# Mutating a nanobody against a DUF5640 protein

The target was a DUF5640 domain-containing protein from Methanimicrococcus, possibly a single domain of it. The site comprised strand residues 38–41, 54–55, 58–60 and 75, and loop residues 37, 56 and 76–80, numbered along this sequence: MFSGCLGNSITGTWKSDDSSATITINKDGTYVASMGVVELKGDWVEDGDNYAFYFQGAKIGSAAFEDKKLRVTLGSGLLNISGTFTKQ

The binder was a 124-residue nanobody, numbered sequentially rather than by an antibody scheme. It started as: DVQLVESGGGLVQPGGSLRLSCAYSGSISDILVVDWYRQAPGKERELVAGIPVEDDDSADSTNYADSVKGRFTISRDSAKNTVYLQMNSLKPEDTAVYYCNAGLVRNTLLEGYWGQGTQVTVSS

Predicted starting complex, target first:
């Protein structure tokens, strides 16, 4: 069943449909989310059908595929980047 | 050297309400956001809600976990350097220690400072 897309469909750089926000999701289990000049770094894991995002060991968000896009709920008040994202 | 003190926790019946307070002090001019997290017994700490503290129009920037949307409201009083979490329609699964976290930016990177937590218990 595996096709050679070892990085799977979630890894890569994702840009918000509604803002300047981006999320870069790496194969090593890390991510960097940004809006403007502020960055948020942490770890991600698969969580059933969804994905979970962590900041300083605490769960700060989640994501799920919505067709070809990624629906993300992630953030603190400054970096609230919830919404739909398109892979770049 | 940012300090946060949570208060307002307690024992409440299902369907009840509580308001938590997070008072922040110290080098507060660097604080950009205050978030509430919670940690239920046997579970990992998770984000509940977050609010910017340097923006006068904070409602547009708030974030909520799906499990609390429509029931919890985060707000702030900048004159008192305090962020509130109004918790309505409480359920047993809301039982947790609630922590606030102050986020600040250092070299473009968001970093956080934790309070000591306040216990919320929802039980008959």
């Amino acid at each position: 069943m595996f096709s050679g897309c070892l990085g799977n469909s979630i890894t890569g750089t994702w840009k918000s449909d509604d803002s300047s926000a981006t999320i870069t999701i790496n194969k090593d289990g890390t991510y960097v989310a940004s809006m403007g000049v502020v960055e948020l770094k942490g770890d991600w894991v698969e969580d059933g059908d969804n994905y979970a995002f962590y900041f300083q060991g605490a769960k700060i968000g989640s994501a799920a595929f919505e067709d070809k896009k990624l629906r993300v709920t992630l953030g603190s008040g400054l970096l609230n980047i919830s919404g739909t994202f398109t892979k770049q | 050297d940012v300090q946060l003190v949570e208060s307002g926790g307690g024992l409440v019946q299902p369907g009840g309400s509580l308001r938590l307070s997070c008072a922040y002090s110290g080098s507060i001019s660097d604080i950009l956001v205050v978030d509430w997290y919670r940690q239920a017994p046997g579970k990992e700490r998770e984000l509940v809600a977050g609010i910017p503290v340097e923006d006068d129009d904070s409602a547009d920037s708030t974030n909520y976990a799906d499990s609390v949307k429509g029931r919890f409201t985060i707000s702030r009083d900048s004159a008192k350097n305090t962020v509130y979490l109004q918790m309505n329609s409480l359920k047993p699964e809301d039982t947790a220690v609630y922590y606030c976290n102050a986020g600040l930016v250092r070299n473009t990177l968001l970093e956080g400072y934790w309070g000591q937590g306040t216990q919320v218990t929802v039980s008959s």

All structures and binding outcomes here were computed, not measured. Each mutant was built on, and compared with, the best design so far, called the baseline.

## Mutant 1: G112S

In CDR3, G112 made a backbone hydrogen bond to target Q56. The predicted effect of serine was strongly negative. No reliable pose emerged, so the cause was uncertain, though there may have been no room for a side chain.

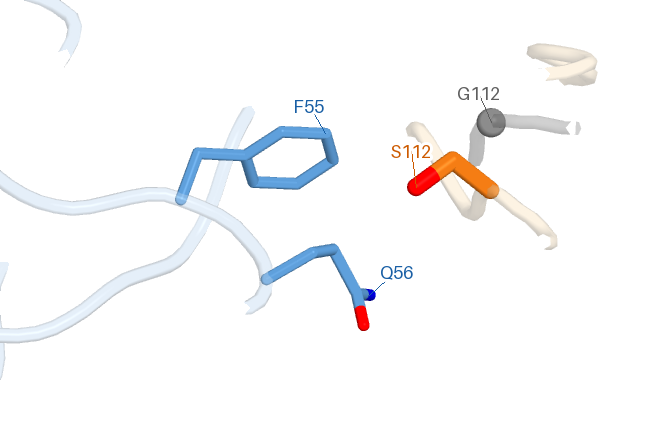
G112S near target F55 and Q56, with the old side chain gray, the new one orange and target residues blue. These views use one predicted model apiece and draw its polar contacts as dashes; some don't hold up in repeat predictions, and the text doesn't count them.

## Mutant 2: T108S

T108, also in CDR3, paired backbone to backbone with target E39. Serine left predicted binding about level. It kept that pairing, which needs no particular side chain, and hydrogen-bonded to the backbone of target V37. Elsewhere, binder L110 gained packing while binder V33 lost it, perhaps an even trade.

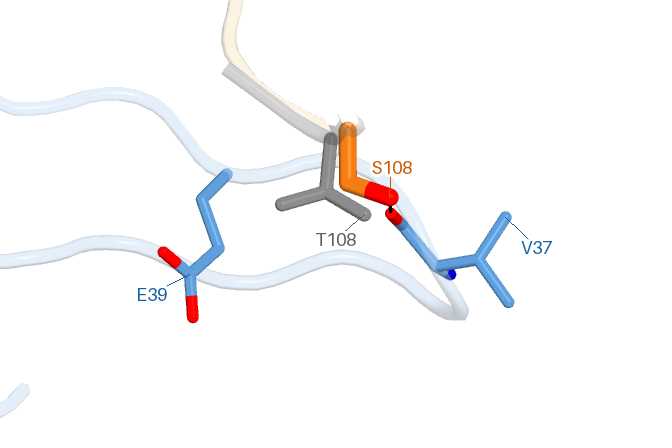
T108S with target V37 and E39.

## Mutant 3: D57Y

D57 in CDR2 had no lasting contact with the target. With tyrosine, the modelled interface improved. The ring lay against target L78, probably a better partner for that hydrophobic side chain than a short, charged aspartate. D57Y entered the baseline.

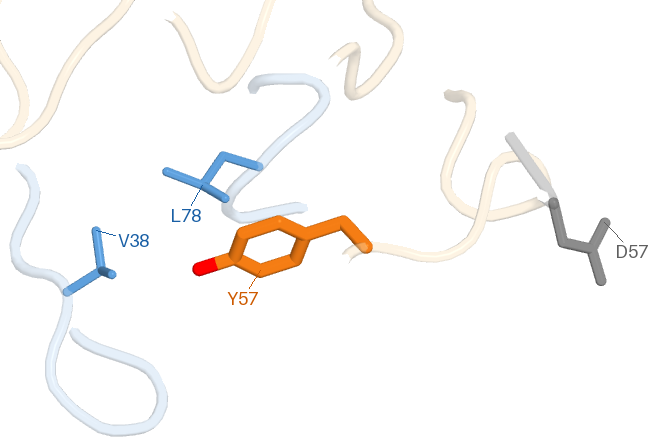
D57Y with target V38 and L78, the old binder overlaid on the new pose.

## Mutant 4: Y57F + L110N

Y57 rested on target L78, and the backbone of L110 in CDR3 paired with target E39. This mutant was far less likely to bind, by the model, and had no dependable pose. A polar asparagine may have suited the hydrophobic surroundings poorly, but its effect could not be separated from the loss of the tyrosine hydroxyl.

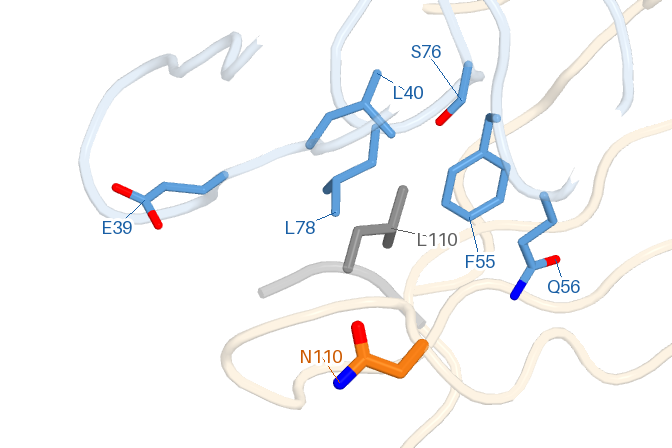
L110N overlaid on the earlier design's pose, with target E39, L40, F55, Q56, S76 and L78.

## Mutant 5: E111D

E111 in CDR3 only grazed target F55 and Q56. Shortening it had a roughly neutral predicted effect. Aspartate formed a hydrogen bond to Q56, perhaps worth little because water competes for such groups.

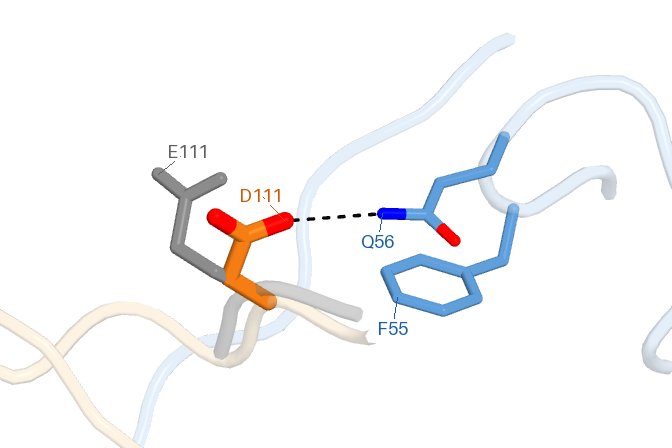
E111D with target F55 and Q56.

## Mutant 6: V33H + Y57L

V33 in CDR1 sat against target G77 and L78, and Y57 against L78. Predicted binding was weaker. Histidine kept valine's packing and hydrogen-bonded to the G77 backbone, but leucine made no stable contact, and binder N101 lost its hydrogen bond to target Q56. Either added bulk at 33 or the missing ring at 57 could have been responsible.

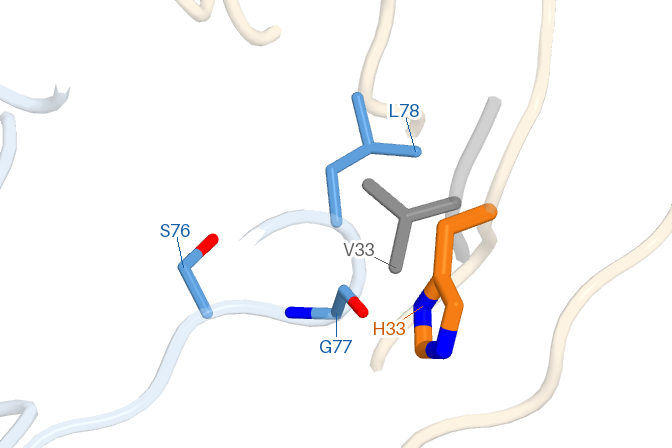
V33H with target S76, G77 and L78.

## Mutant 7: Y57F + N101T

Y57 contacted target L78, while N101 in CDR3 hydrogen-bonded to target Q56. The modelled interface deteriorated sharply. Neither replacement held a contact, and the bond from binder G112 to Q56 also vanished. Two regions seemed to have loosened, with neither mutation's share established.

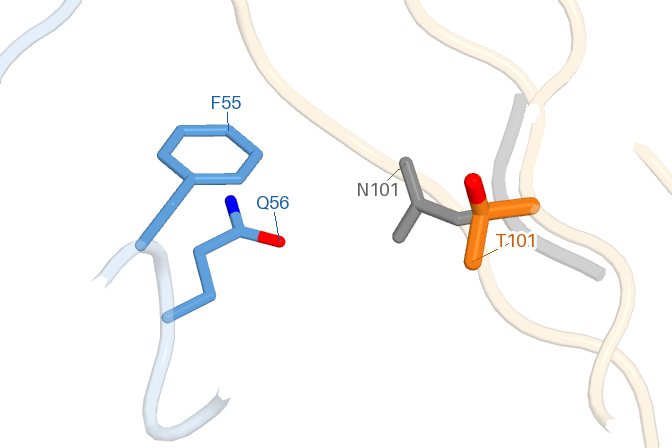
N101T with target F55 and Q56.

## Mutant 8: D35Y + Y57F

D35 in CDR1 lay against target S76 and hydrogen-bonded to the G77 backbone, while Y57 touched target L78. The pair was predicted to diminish binding severely, and no trustworthy pose was found. A large ring at 35 could have crowded the target loop. However, Y57F had appeared only in poorly performing pairs and might itself have been costly.

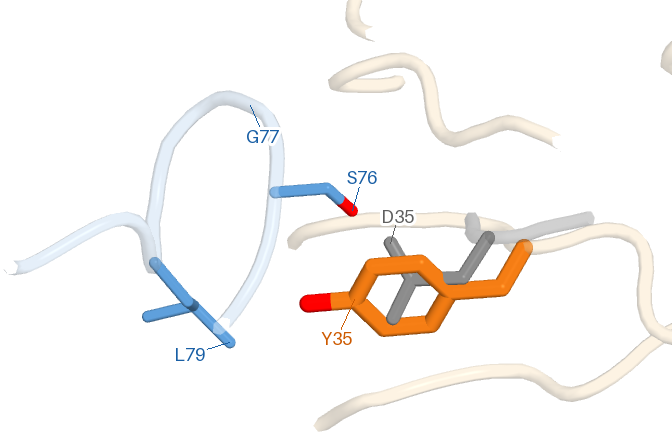
D35Y with target S76, G77 and L79.

## Mutant 9: G112A

This mutation added a methyl group to the glycine whose backbone bonded to target Q56. Predicted binding was much weaker. Alanine touched target F55, but the bonds from binder positions 112 and 101 to Q56 disappeared, as did packing by binder P52 and W114. Together with G112S, this suggested that the position needed glycine's small size or backbone freedom.

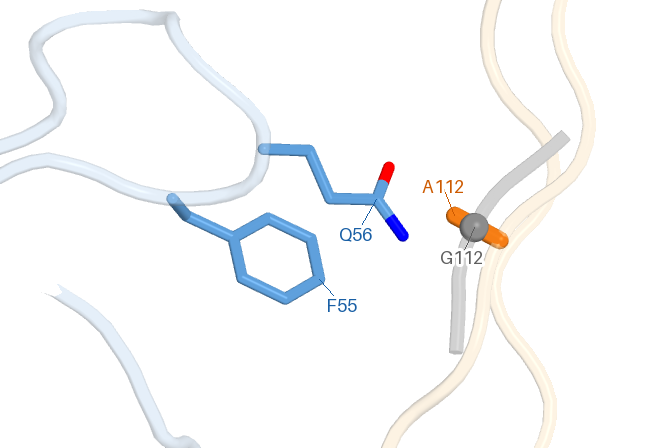
G112A with target F55 and Q56.

## Mutant 10: L110F

L110 was paired through its backbone with target E39. Phenylalanine made little difference to predicted binding. It preserved the pairing and nestled against target L40, F55 and L79, while binder N101 lost its bond to Q56. The hydrophobic patch apparently accepted a ring without rewarding it.

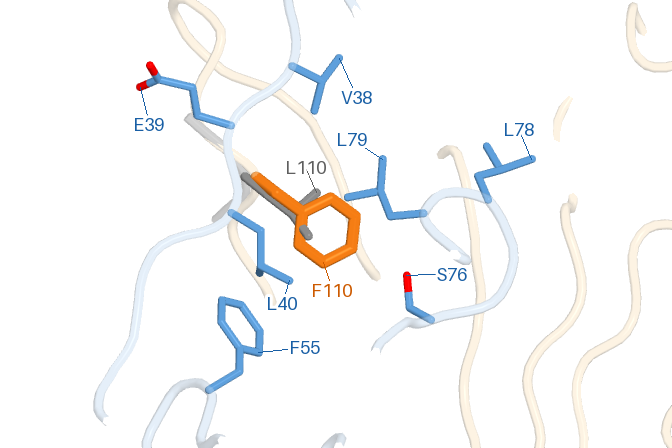
L110F with target V38, E39, L40, F55, S76, L78 and L79.

## Mutant 11: P52L

P52 in CDR2 rested on target G77. Leucine's predicted effect was negative. It contacted target L78 instead, so proline's compact fit against the glycine, or its stiffening of CDR2, may have mattered more.

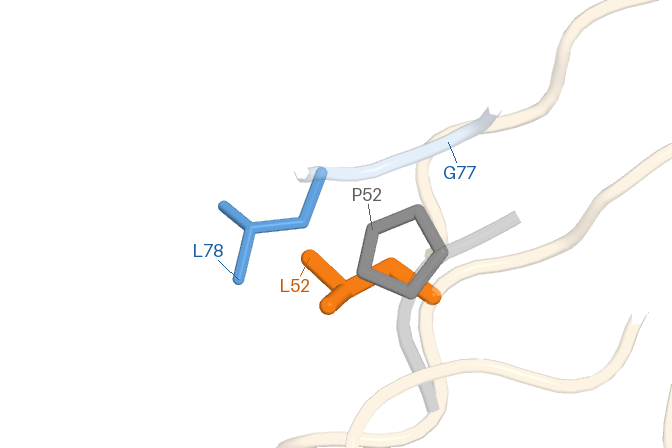
P52L with target G77 and L78.

## Mutant 12: N101L

N101 hydrogen-bonded to target Q56. With leucine alone changed, the design was less likely to bind, by the model. Leucine reached target F55, but binder G112 lost its bond to Q56, as in mutant 7. Since N101's own bond had gone without penalty in mutant 10, asparagine may have served mainly to support the neighboring CDR3 backbone.

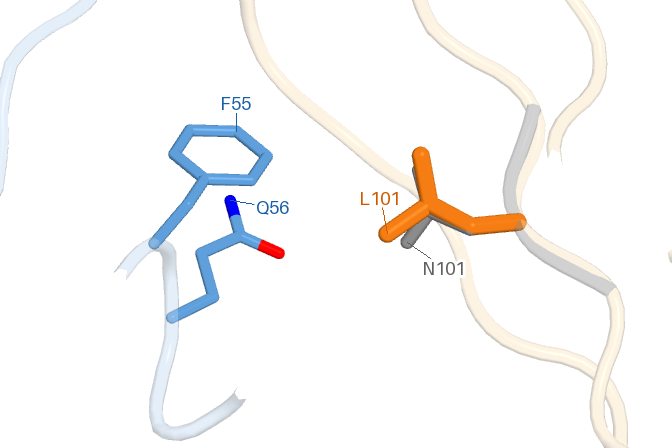
N101L with target F55 and Q56.

## Mutant 13: V33A

V33 lay against target G77 and L78. Trimming it to alanine was predicted to boost binding. Both contacts survived, and binder L110 now reached L78 too. The smaller side chain plausibly let the target loop settle closer. V33A joined D57Y in the baseline.

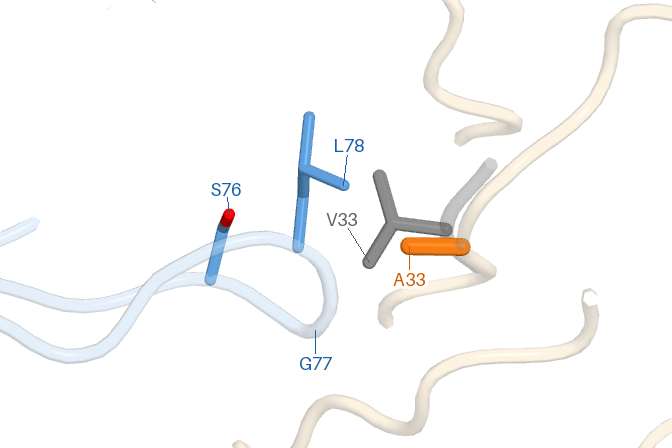
V33A with target S76, G77 and L78.

## Mutant 14: G103L + L110I

G103 in CDR3 had no persistent target contact. L110 paired with target E39 and touched L40, F55 and L78. The modelled interface improved greatly. L103 covered target F55 and L78, while I110 kept leucine's contacts and added packing on V38, E39 and L79. Binder N101 lost its bond to Q56. Fuller burial of the hydrophobic patch was the likely explanation, though neither mutation was tested alone. Both were carried forward.

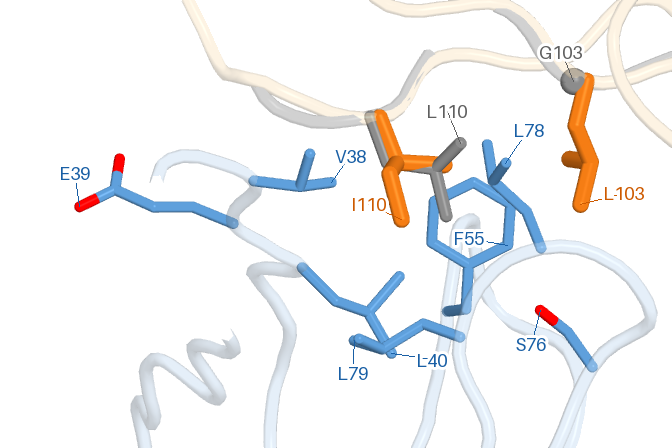
G103L + L110I with target V38, E39, L40, F55, S76, L78 and L79.

## Mutant 15: I51P + T108V

I51 in CDR2 just brushed target G77, while T108 touched target V37 and paired with E39. Predicted binding was far weaker, with no credible pose to inspect. Proline may have distorted the strand leading into CDR2, or the hydroxyl shared by threonine and serine at 108 may have been missed.

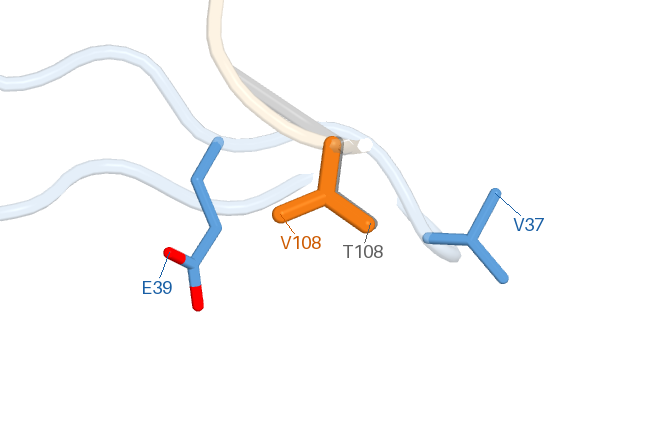
T108V with target V37 and E39.

## Mutant 16: L109E

L109 in CDR3 leaned on target E39 and K41. With glutamate, the design was about as likely to bind, by the model. It formed a salt bridge with K41 but no longer packed on E39. The cost of shedding water and sitting near another acid may have cancelled the gain.

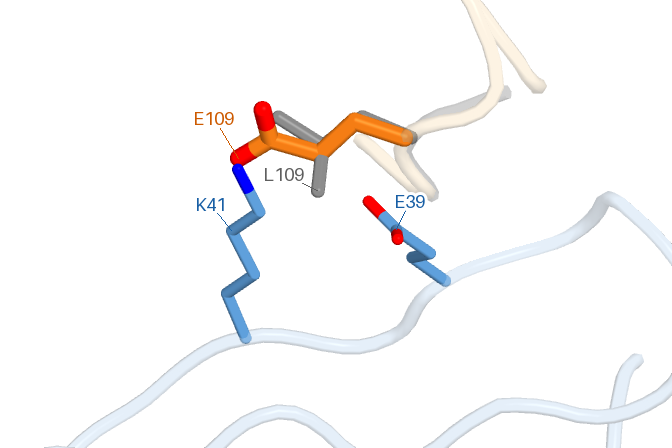
L109E with target E39 and K41.

## Mutant 17: G50Q + P52M

In CDR2, G50 made only faint contact with target S76 and G77, and P52 rested on G77. The predicted effect was strongly negative. Glutamine hydrogen-bonded to target S76 and the L78 backbone, and methionine touched L78 and L79. The pose shifted, however, and binder L32 and A33 lost their original packing. The added bulk probably displaced the target loop.

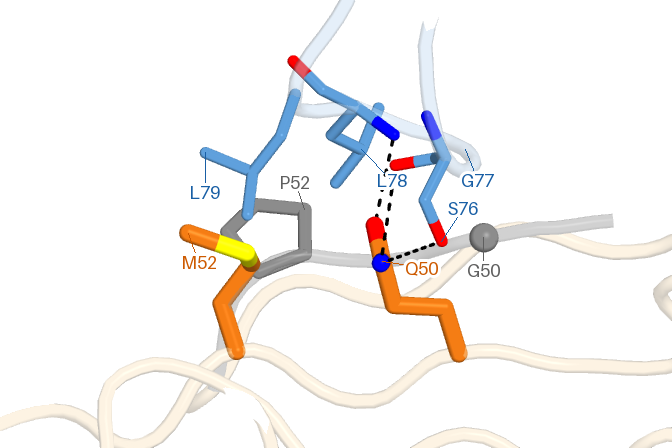
G50Q + P52M with target S76, G77, L78 and L79.

## The best design

Mutant 14, carrying V33A + D57Y + G103L + L110I, was the best overall. Its interface was modelled with confidence, and its predicted binding was far stronger than the start's. Its sequence was: DVQLVESGGGLVQPGGSLRLSCAYSGSISDILAVDWYRQAPGKERELVAGIPVEDDYSADSTNYADSVKGRFTISRDSAKNTVYLQMNSLKPEDTAVYYCNALLVRNTLIEGYWGQGTQVTVSS

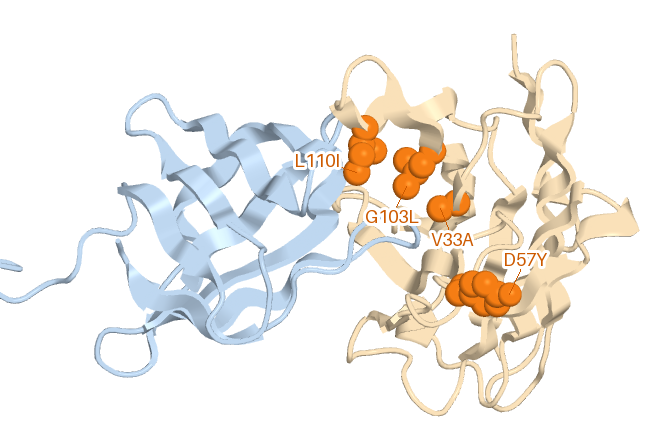
The final complex, with the target pale blue, the binder pale orange and side chains differing from the start as orange spheres.

## What the predictions favored

The predictions favored hydrophobic cover for target V38, L40, F55, L78 and L79, best supplied by binder L103 and I110 together. Tyrosine was preferred at binder 57, although its L78 contact was not among those evident in the final model.

Against target S76–L78, compact residues fared best: A33 and P52, alongside the retained D35 and G50. Around target Q56, the predictions favored keeping binder G112 and N101.

Backbone pairing held the strand edges, joining binder 108 and 110 to target E39, and framework R45 and L47 to target K59. Binder Y37, E44 and W114 also contacted the target's Y54–K59 stretch, but these framework residues were never varied. Serine at 108, glutamate at 109 and aspartate at 111 were tolerated, yet their new polar contacts brought no clear predicted gain.

The changes to avoid were a side chain at 112, loss of asparagine at 101, and extra bulk at 52. Bulk at 33, 35 or 50, proline at 51, replacement of Y57, valine at 108 and asparagine at 110 were also suspect, though each was seen only in combination.